# Nanobody variants against a bacterial Fido domain-containing protein

The target, a Fido domain-containing protein from bacteria: MNYLNMNQILAIYYEVIEHTGGAKGIRDVRLLESAIARPQATFTKKDLYPNVFSKAAALGHSIISNHPFIDGNKRTGYMTMRLFLNVNGYDMKAPLQEKYEFVMEIAKGMSKEKSIAKWLKEHSQKIEKTTS

The starting nanobody, numbered sequentially along the chain rather than by an antibody scheme: QVQLVESGGGLVQAGGSLRLSCVVSGSTFSTLVMGWYRQAPGKQRELVAAIFSRGATIYVDSVKGRFTISKDNAKKTVYLQMNSLKPEDTADYFCNLLRLTPDFTQVWGQGTQVTVSS

Computed backbone of the complex, before any changes:
């Protein structure tokens, strides 16, 4: 399992905010640290998020819902989930409108880690040789 | 349209070195990350290394200390320096680019073969 660290998530953030505009900055670094640690969280020495999709869901939910950044939390959280899946051998495949609705449901507090993980599993494919 | 062309693959003895190149051509949108993936016969494609536009890097554990990803923005080229090669490194190596578009599209190269013999 390949995990993303603070520098990598900040790299995602700065790329996102540079292209979209909005107020730059970290609103609360502790929320960002918490989000980064979430995929490796354990209870009774067992992973709380046992698979790639539940780990991606925990990471993305934390960024989108807890707003560690001043602006760009939705796009950063979405992109972070995509990159986490990619570095673990999966590619998200869904129409743009469905991706948008997926992110908005998280931001509105309508989706939790379990339902996010289910959506990611249903809309992701293993990365294969030179497919479009 | 963006295209990626890999080169530098070949046959090498265990313990040897190769340098892969990935040249980006065509019109470009903002790039979030470029990377190298590999796929051995009958196995899933896996990340090897990635580099963000701002210079942060990712390495999988199996290549840390042996492989180095770098880029040359003027040449629009990403490199993978592979040292201390092992037979387990034998695979097709693919360059990948993730774009900052509304759909966050990916672009793949056609790959370059690396074979490491004992």
């Amino acid at each position: 399992m390949n995990y993303l660290n603070m520098n990598q998530i900040l790299a995602i953030y700065y790329e996102v905010i540079e292209h979209t505009g909005g107020a730059k900055g970290i609103r609360d670094v502790r929320l960002l640290e918490s989000a980064i640690a979430r995929p490796q969280a354990t209870f009774t020495k067992k992973d709380l998020y046992p698979n790639v999709f539940s780990k991606a869901a925990a990471l993305g939910h934390s960024i989108i819902s807890n707003h560690p950044f001043i602006d760009g939390n939705k796009r950063t959280g979405y992109m972070t989930m995509r990159l986490f899946l990619n570095v673990n051998g999966y590619d998200m495949k869904a129409p743009l409108q469905e991706k948008y609705e997926f992110v908005m449901e998280i931001a509105k507090g309508m989706s939790k880690e379990k339902s996010i993980a289910k959506w990611l599993k249903e809309h992701s494919q293993k990365i294969e040789k030179t497919t479009s | 349209q963006v295209q990626l062309v890999e080169s530098g693959g070949g046959l090498v003895q265990a313990g040897g070195s190769l340098r892969l190149s990935c040249v980006v051509s065509g019109s470009t949108f903002s790039t979030l990350v470029m990377g190298w993936y590999r796929q051995a016969p009958g196995k899933q494609r896996e990340l090897v290394a990635a580099i963000f536009s701002r210079g942060a890097t990712i390495y999988v554990d199996s290549v840390k200390g042996r492989f180095t990803i770098s880029k040359d923005n003027a040449k629009k080229t990403v490199y993978l320096q592979m040292n201390s090669l092992k037979p387990e490194d034998t695979a097709d190596y693919f360059c990948n680019l993730l774009r900052l578009t509304p759909d966050f599209t990916q672009v793949w190269g056609q790959g370059t073969q690396v074979t490491v013999s004992s």

All structures and effects on binding described here were computed, and none was measured by experiment.

1. Ile58Pro, in the binder's CDR2, was predicted to weaken binding greatly. Ile58 had rested against the target's Gln8, next to a hydrogen bond from the backbone of binder Thr57 to that same glutamine. With proline, the complex could not be modelled reliably. Proline restricts the backbone and has no amide hydrogen, so it may have distorted this stretch of the binder. The starting design remained the running best.

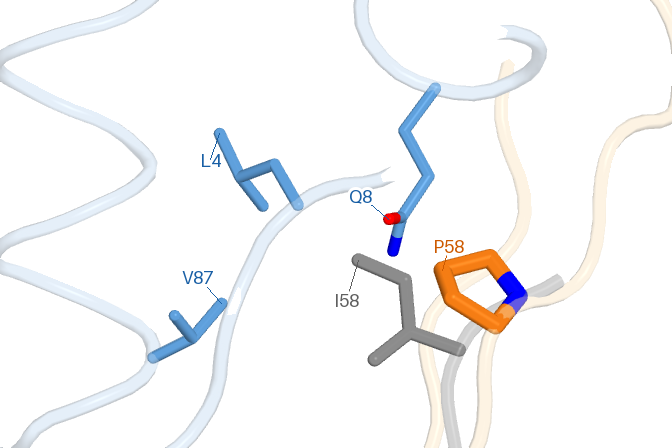
Ile58Pro beside target Leu4, Gln8 and Val87, with the old side chain in gray, the new one in orange and the target's residues in blue. Here and below, any dashes link polar atoms that lie close in one sampled model; the text counts only contacts that most of the models share.

2. Phe52Leu, also in CDR2, weakened predicted binding. The phenylalanine ring had lain across the target's Gln8, Ala11, Ile12 and Leu83, a largely nonpolar patch of helical surface. Leucine kept Ala11 and Ile12 but no longer reached Gln8 or Leu83, and binder Leu100 lost its contact with target Glu15. The smaller side chain apparently covered too little of the patch, and Phe52 stayed.

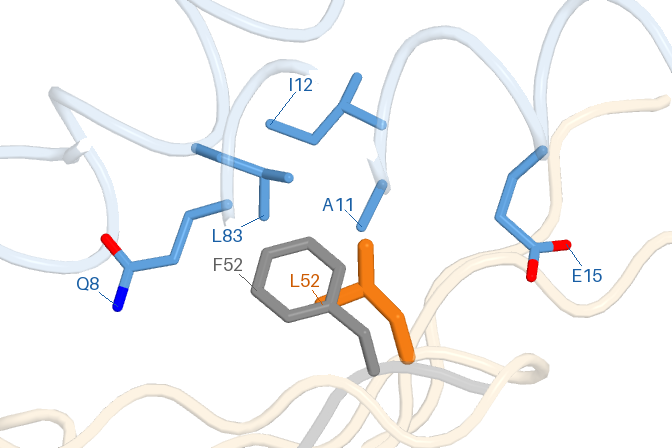
Phe52Leu with target Gln8, Ala11, Ile12, Glu15 and Leu83.

3. For Leu32Ser + Phe52Trp, in CDR1 and CDR2, the prediction was much weaker binding. Leu32 had packed against the target's Ile12 and Glu15, adjoining the patch under Phe52, and the variant gave no dependable binding arrangement. Serine may have uncovered nonpolar surface, or tryptophan may have been too bulky for the space. The two effects could not be separated, and neither change was kept.

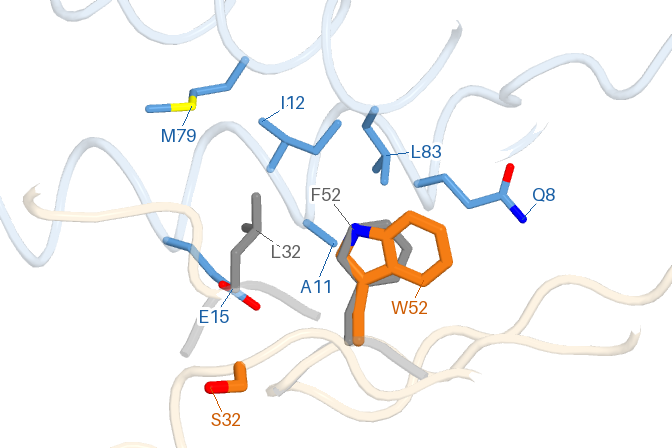
Leu32Ser + Phe52Trp with target Gln8, Ala11, Ile12, Glu15, Met79 and Leu83.

4. Ile58Lys + Phe104Trp, in CDR2 and CDR3, was predicted to strengthen binding. Lys58 kept the contact with target Gln8, reached Asn2 and hydrogen-bonded to the backbone of Tyr3, as a long side chain with a polar tip can. Phe104 had touched the target's Met79 and Arg82. The larger tryptophan ring added Leu83 and Asn86, although the hydrogen bond from the backbone at 104 to Arg82 disappeared. Nearby, binder Thr101 met target His19, the backbone of binder Pro102 bonded to Arg75, and binder Gln106 switched its hydrogen bond from Asp91 to Asn86. Binder Phe52 and Leu100 lost touch with target Ile12 and Glu15, respectively. Both changes widened the interface, so this variant alone could not assign the gain. It became the running best.

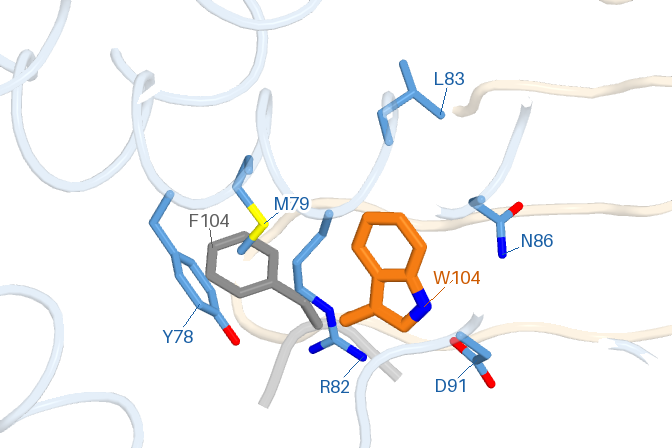
Phe104Trp with target Tyr78, Met79, Arg82, Leu83, Asn86 and Asp91.

5. Lys58Ser + Leu98Arg, in CDR2 and CDR3, caused a large drop in predicted binding, and no reliable complex emerged. Serine was probably too short to reproduce the lysine's contacts with target Asn2, Tyr3 and Gln8. Leu98 had only grazed the target's Leu83, but arginine there would have brought a long, charged side chain up to a nonpolar surface. Either change could have been responsible, and both were discarded.

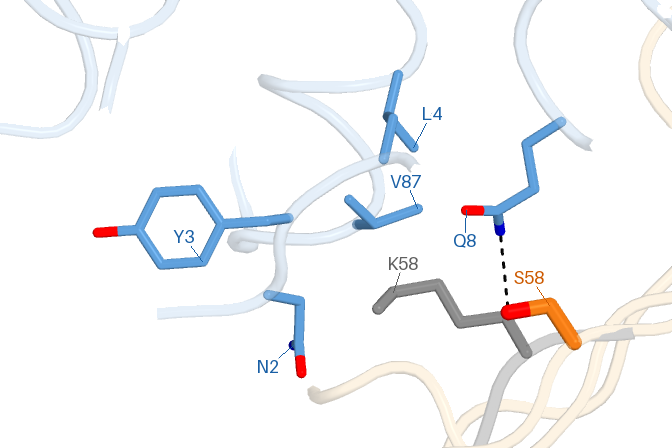
Lys58Ser with target Asn2, Tyr3, Leu4, Gln8 and Val87.

6. Trp104Phe, which restored the original CDR3 residue while keeping Lys58, was predicted to weaken binding sharply. Tryptophan had spanned the target's Met79, Arg82, Leu83 and Asn86. Phenylalanine lay against Tyr78 and Met79 and recovered its backbone hydrogen bond to Arg82, but left Leu83 and Asn86. The contacts of binder Thr101 with His19 and binder Pro102 with Arg75 also vanished. New ones, from binder Gln39 to the Lys129 backbone, Leu98 to Met79 and Leu100 to Glu15, did not compensate. This reversal isolated Trp104 as important in the presence of Lys58, perhaps because its reach also helped seat the rest of CDR3. Trp104 was retained.

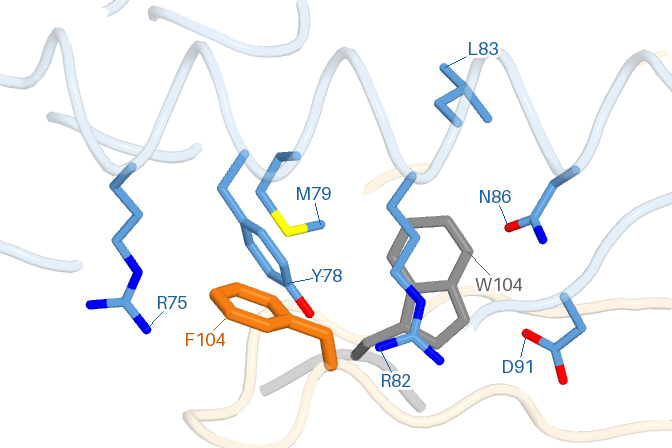
Trp104Phe with target Arg75, Tyr78, Met79, Arg82, Leu83, Asn86 and Asp91.

7. With Phe52Leu + Arg54Leu, both in CDR2, predicted binding was far weaker. In the running best, Phe52 covered the target's Gln8, Ala11 and Leu83, while Arg54 lay against Tyr14. The variant could not be placed on the target with confidence. Leucine at 52 had already been unfavorable alone, and leucine at 54 removed a positive charge near the target's Glu15 and Glu18. How much the second change added was unclear, and neither was carried forward.

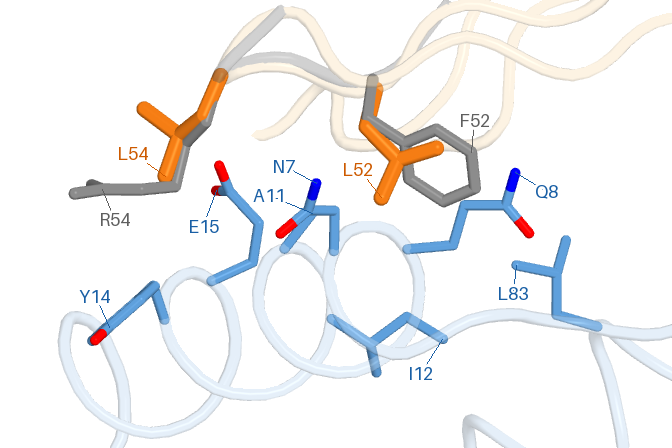
Phe52Leu + Arg54Leu, laid onto the earlier design's pose, with target Asn7, Gln8, Ala11, Ile12, Tyr14, Glu15 and Leu83.

8. Leu100Ile, in CDR3, strengthened predicted binding. In the running best, Leu100 had packed only against the target's Ile12. Isoleucine kept that contact, added Glu15 and Met79, and made a hydrogen bond from its backbone to Arg75. The two residues have the same size and similar hydrophobicity, so the gain probably came from shape. Branching closer to the backbone seemed to fit the space between these helical residues better. The variant became the running best.

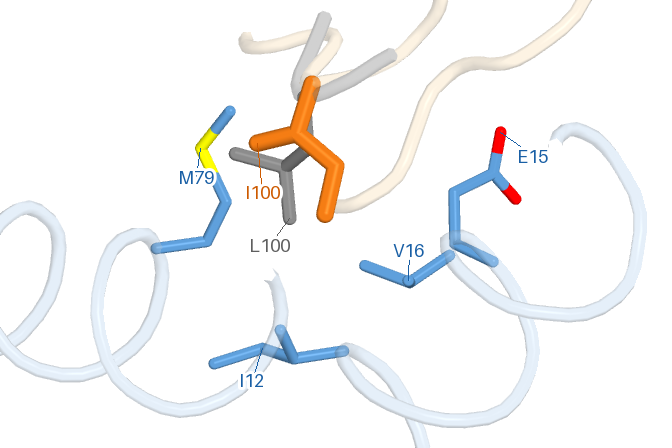
Leu100Ile with target Ile12, Glu15, Val16 and Met79.

9. Ser30Glu + Arg54Glu, in CDR1 and CDR2, was predicted to weaken binding severely. Ser30 had hydrogen-bonded to the target's His19, and Arg54 had rested on Ala11 and Tyr14. No trustworthy complex was obtained with the glutamates. The variant set two negative charges near a helix carrying the target's Glu15 and Glu18, the latter Arg54's salt-bridge partner in the starting design. Repulsion was a plausible cause, though neither change was tested alone. Both were dropped.

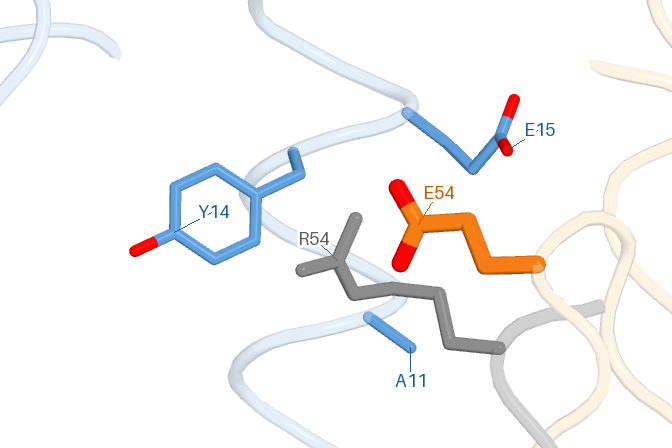
Arg54Glu with target Ala11, Tyr14 and Glu15.

10. Leu32Met + Phe52Ile, in CDR1 and CDR2, left predicted binding much weaker. Met32 kept the target's Ile12 and Glu15 but lost Ala11, while Ile52 touched the same Gln8, Ala11 and Leu83 as phenylalanine had. Binder Val33 gained contact with Leu83, and binder Ser53 packed against and hydrogen-bonded to Glu15. However, binder Tyr37 lost its hydrogen bond to the Asn86 backbone, and binder Ile100 lost both Ile12 and its bond to Arg75. These shifts did not clearly account for so large a decline. Touching the same residues may not have meant fitting them as closely as a flat ring did. The running best was unchanged.

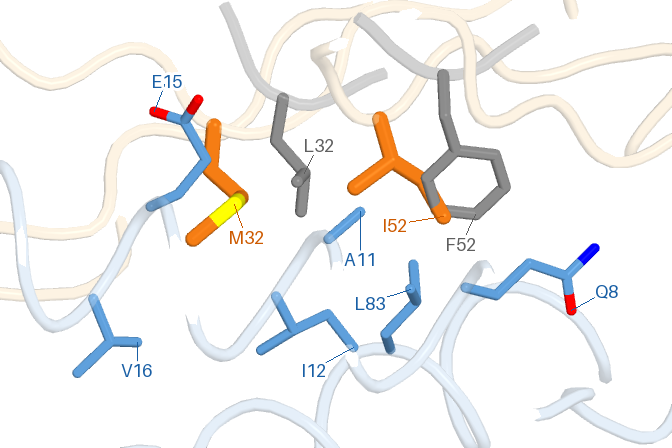
Leu32Met + Phe52Ile with target Gln8, Ala11, Ile12, Glu15, Val16 and Leu83.

11. Leu98Ile, in CDR3, was predicted to strengthen binding. Leucine had made only marginal contact with the target's Leu83, and isoleucine brushed Leu83 and Asn86 just as lightly. The contacts did not explain the gain. One possibility was that isoleucine, which favors an extended backbone, steadied the base of the loop. The change was carried into the running best.

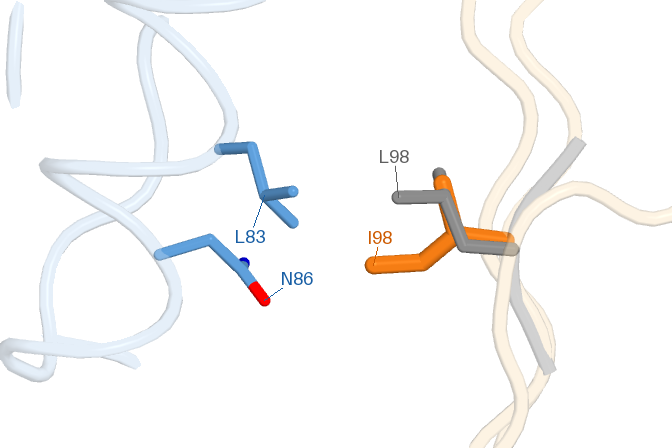
Leu98Ile with target Leu83 and Asn86.

12. Phe52Leu, now alone on this running best, produced a steep fall in predicted binding. Phenylalanine had still bridged the target's Gln8, Ala11 and Leu83, and with leucine no reliable complex could be modelled. The penalty was larger than in the starting design, which suggested that the gains in CDR3 had not reduced the need for this CDR2 ring. Phe52 was kept.

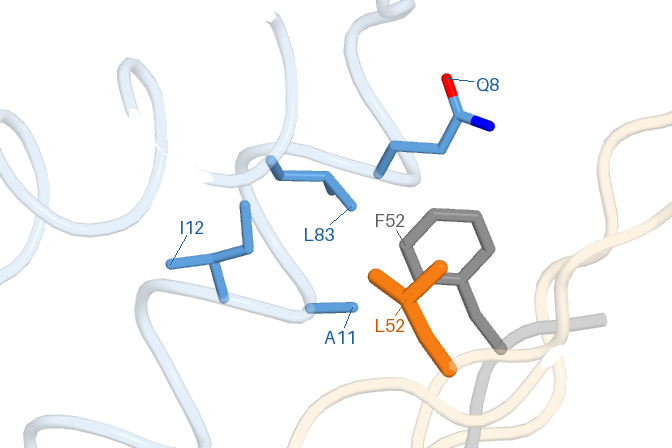
Phe52Leu with target Gln8, Ala11, Ile12 and Leu83.

13. Trp104Tyr, in CDR3, left predicted binding about the same. Tyrosine covered the same target residues as tryptophan, Met79, Arg82, Leu83 and Asn86, and added a hydrogen bond to Asn86. Elsewhere, binder Phe29 and Ser30 met His19 and binder Ser53 bonded to Glu15. Binder Leu32 lost Ala11, Ile100 lost Ile12, and Tyr37 lost a hydrogen bond to Asn86. Given the earlier result with phenylalanine, the position appeared to need an aromatic side chain that extended to Leu83 and Asn86, through either a second ring or a hydroxyl. With no clear gain, Trp104 stayed.

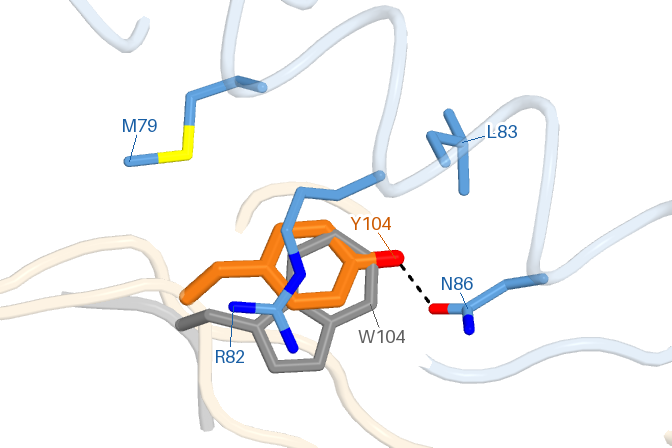
Trp104Tyr with target Met79, Arg82, Leu83 and Asn86.

14. Thr31Ile, in CDR1, made no appreciable difference to predicted binding. Threonine had only skimmed the target's Glu15, and isoleucine made no consistent contact with the target. Glu15 gained hydrogen bonds from binder Ser30 and Thr101, and packed against Thr101 instead of binder Leu32. Position 31 seemed to lie at the rim of the interface, where a larger nonpolar side chain had nothing to bury. Thr31 was left in place.

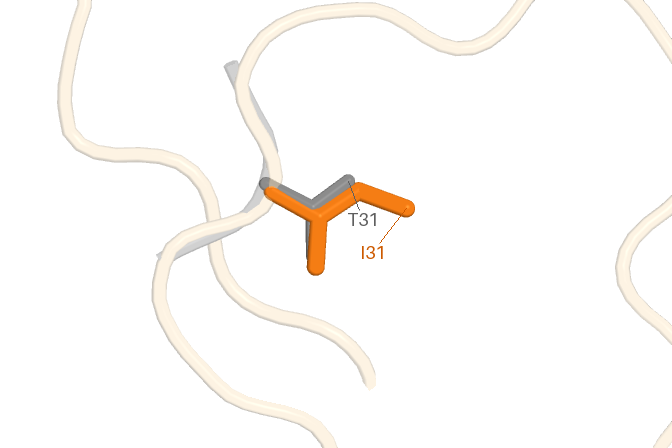
Thr31Ile, with no target residue close enough to be drawn.

15. Phe52Tyr, in CDR2, was predicted to weaken binding greatly. Phenylalanine had packed against the target's Gln8, Ala11 and Leu83, and adding a single hydroxyl left the binder without a dependable position on the target. The hydroxyl may have crowded the site or been buried without a partner. Together with the leucine results, this suggested a space closely matched to an unsubstituted phenyl ring. The change was not adopted.

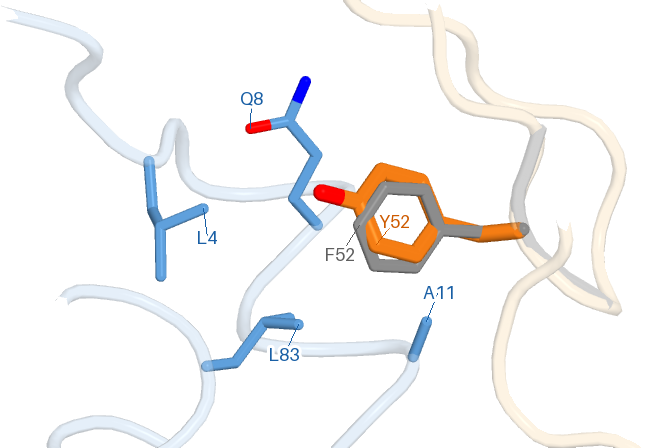
Phe52Tyr, laid onto the earlier design's pose, with target Leu4, Gln8, Ala11 and Leu83.

16. Ile100Arg, in CDR3, weakened predicted binding by a wide margin. Isoleucine had sat among the target's Ile12, Glu15 and Met79, and the arginine variant yielded no credible complex. Although Glu15 offered an opposite charge, a long, charged side chain probably fitted poorly in a compact, mostly nonpolar space that was also near the target's Arg75. Ile100 was retained.

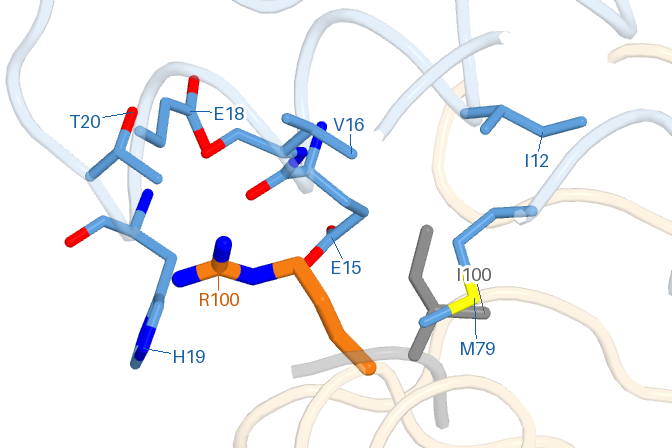
Ile100Arg, laid onto the earlier design's pose, with target Ile12, Glu15, Val16, Glu18, His19, Thr20 and Met79.

The best design overall was variant 11, which carried Ile58Lys + Leu98Ile + Leu100Ile + Phe104Trp. It was predicted to bind far more strongly than the starting nanobody, and its interface was modelled with confidence.

Its sequence: QVQLVESGGGLVQAGGSLRLSCVVSGSTFSTLVMGWYRQAPGKQRELVAAIFSRGATKYVDSVKGRFTISKDNAKKTVYLQMNSLKPEDTADYFCNLIRITPDWTQVWGQGTQVTVSS

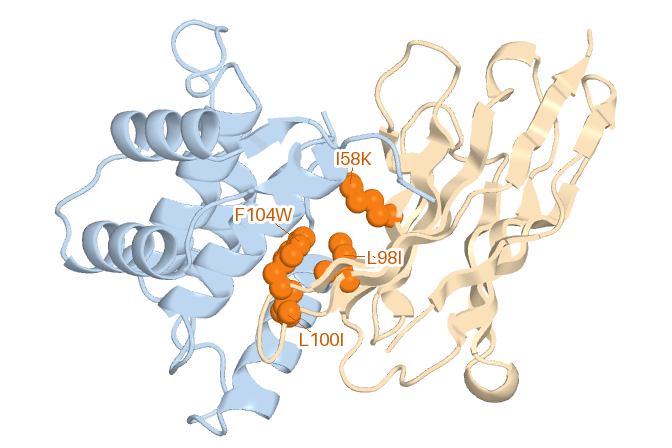
The whole final complex, with the target in pale blue, the binder in pale orange and the side chains that differ from the start as orange spheres.

The predictions favored a binder that covered the target's nonpolar helical surface with closely fitting side chains at three positions. At binder position 52, phenylalanine lay over target Gln8, Ala11 and Leu83, and every variant that replaced it fared worse. At 100, isoleucine suited target Ile12, Glu15 and Met79 better than leucine did. At 104, tryptophan or tyrosine reached across target Met79, Arg82, Leu83 and Asn86. Isoleucine was also preferred to leucine at binder position 98, for reasons the contacts did not reveal.

Around these, the favored design had Leu32 on target Ala11, Ile12 and Glu15, Arg54 against target Tyr14 and salt-bridged to Glu18, and Lys58 reaching the target's N-terminus. The support for these three was less direct, since none was changed on its own. The binder's framework also took part, with Tyr37, Gln44, Arg45, Leu47 and Trp108 meeting target Asn86, Val87, Gly89, Lys126 and Ile127, although it was never varied.

The predictions argued against leucine or tyrosine at binder position 52, proline at 58, arginine at 100 and phenylalanine at 104. On the weaker evidence of paired changes, they also disfavored acidic residues facing the target's Glu15 and Glu18, serine at 32 or 58, and arginine at 98.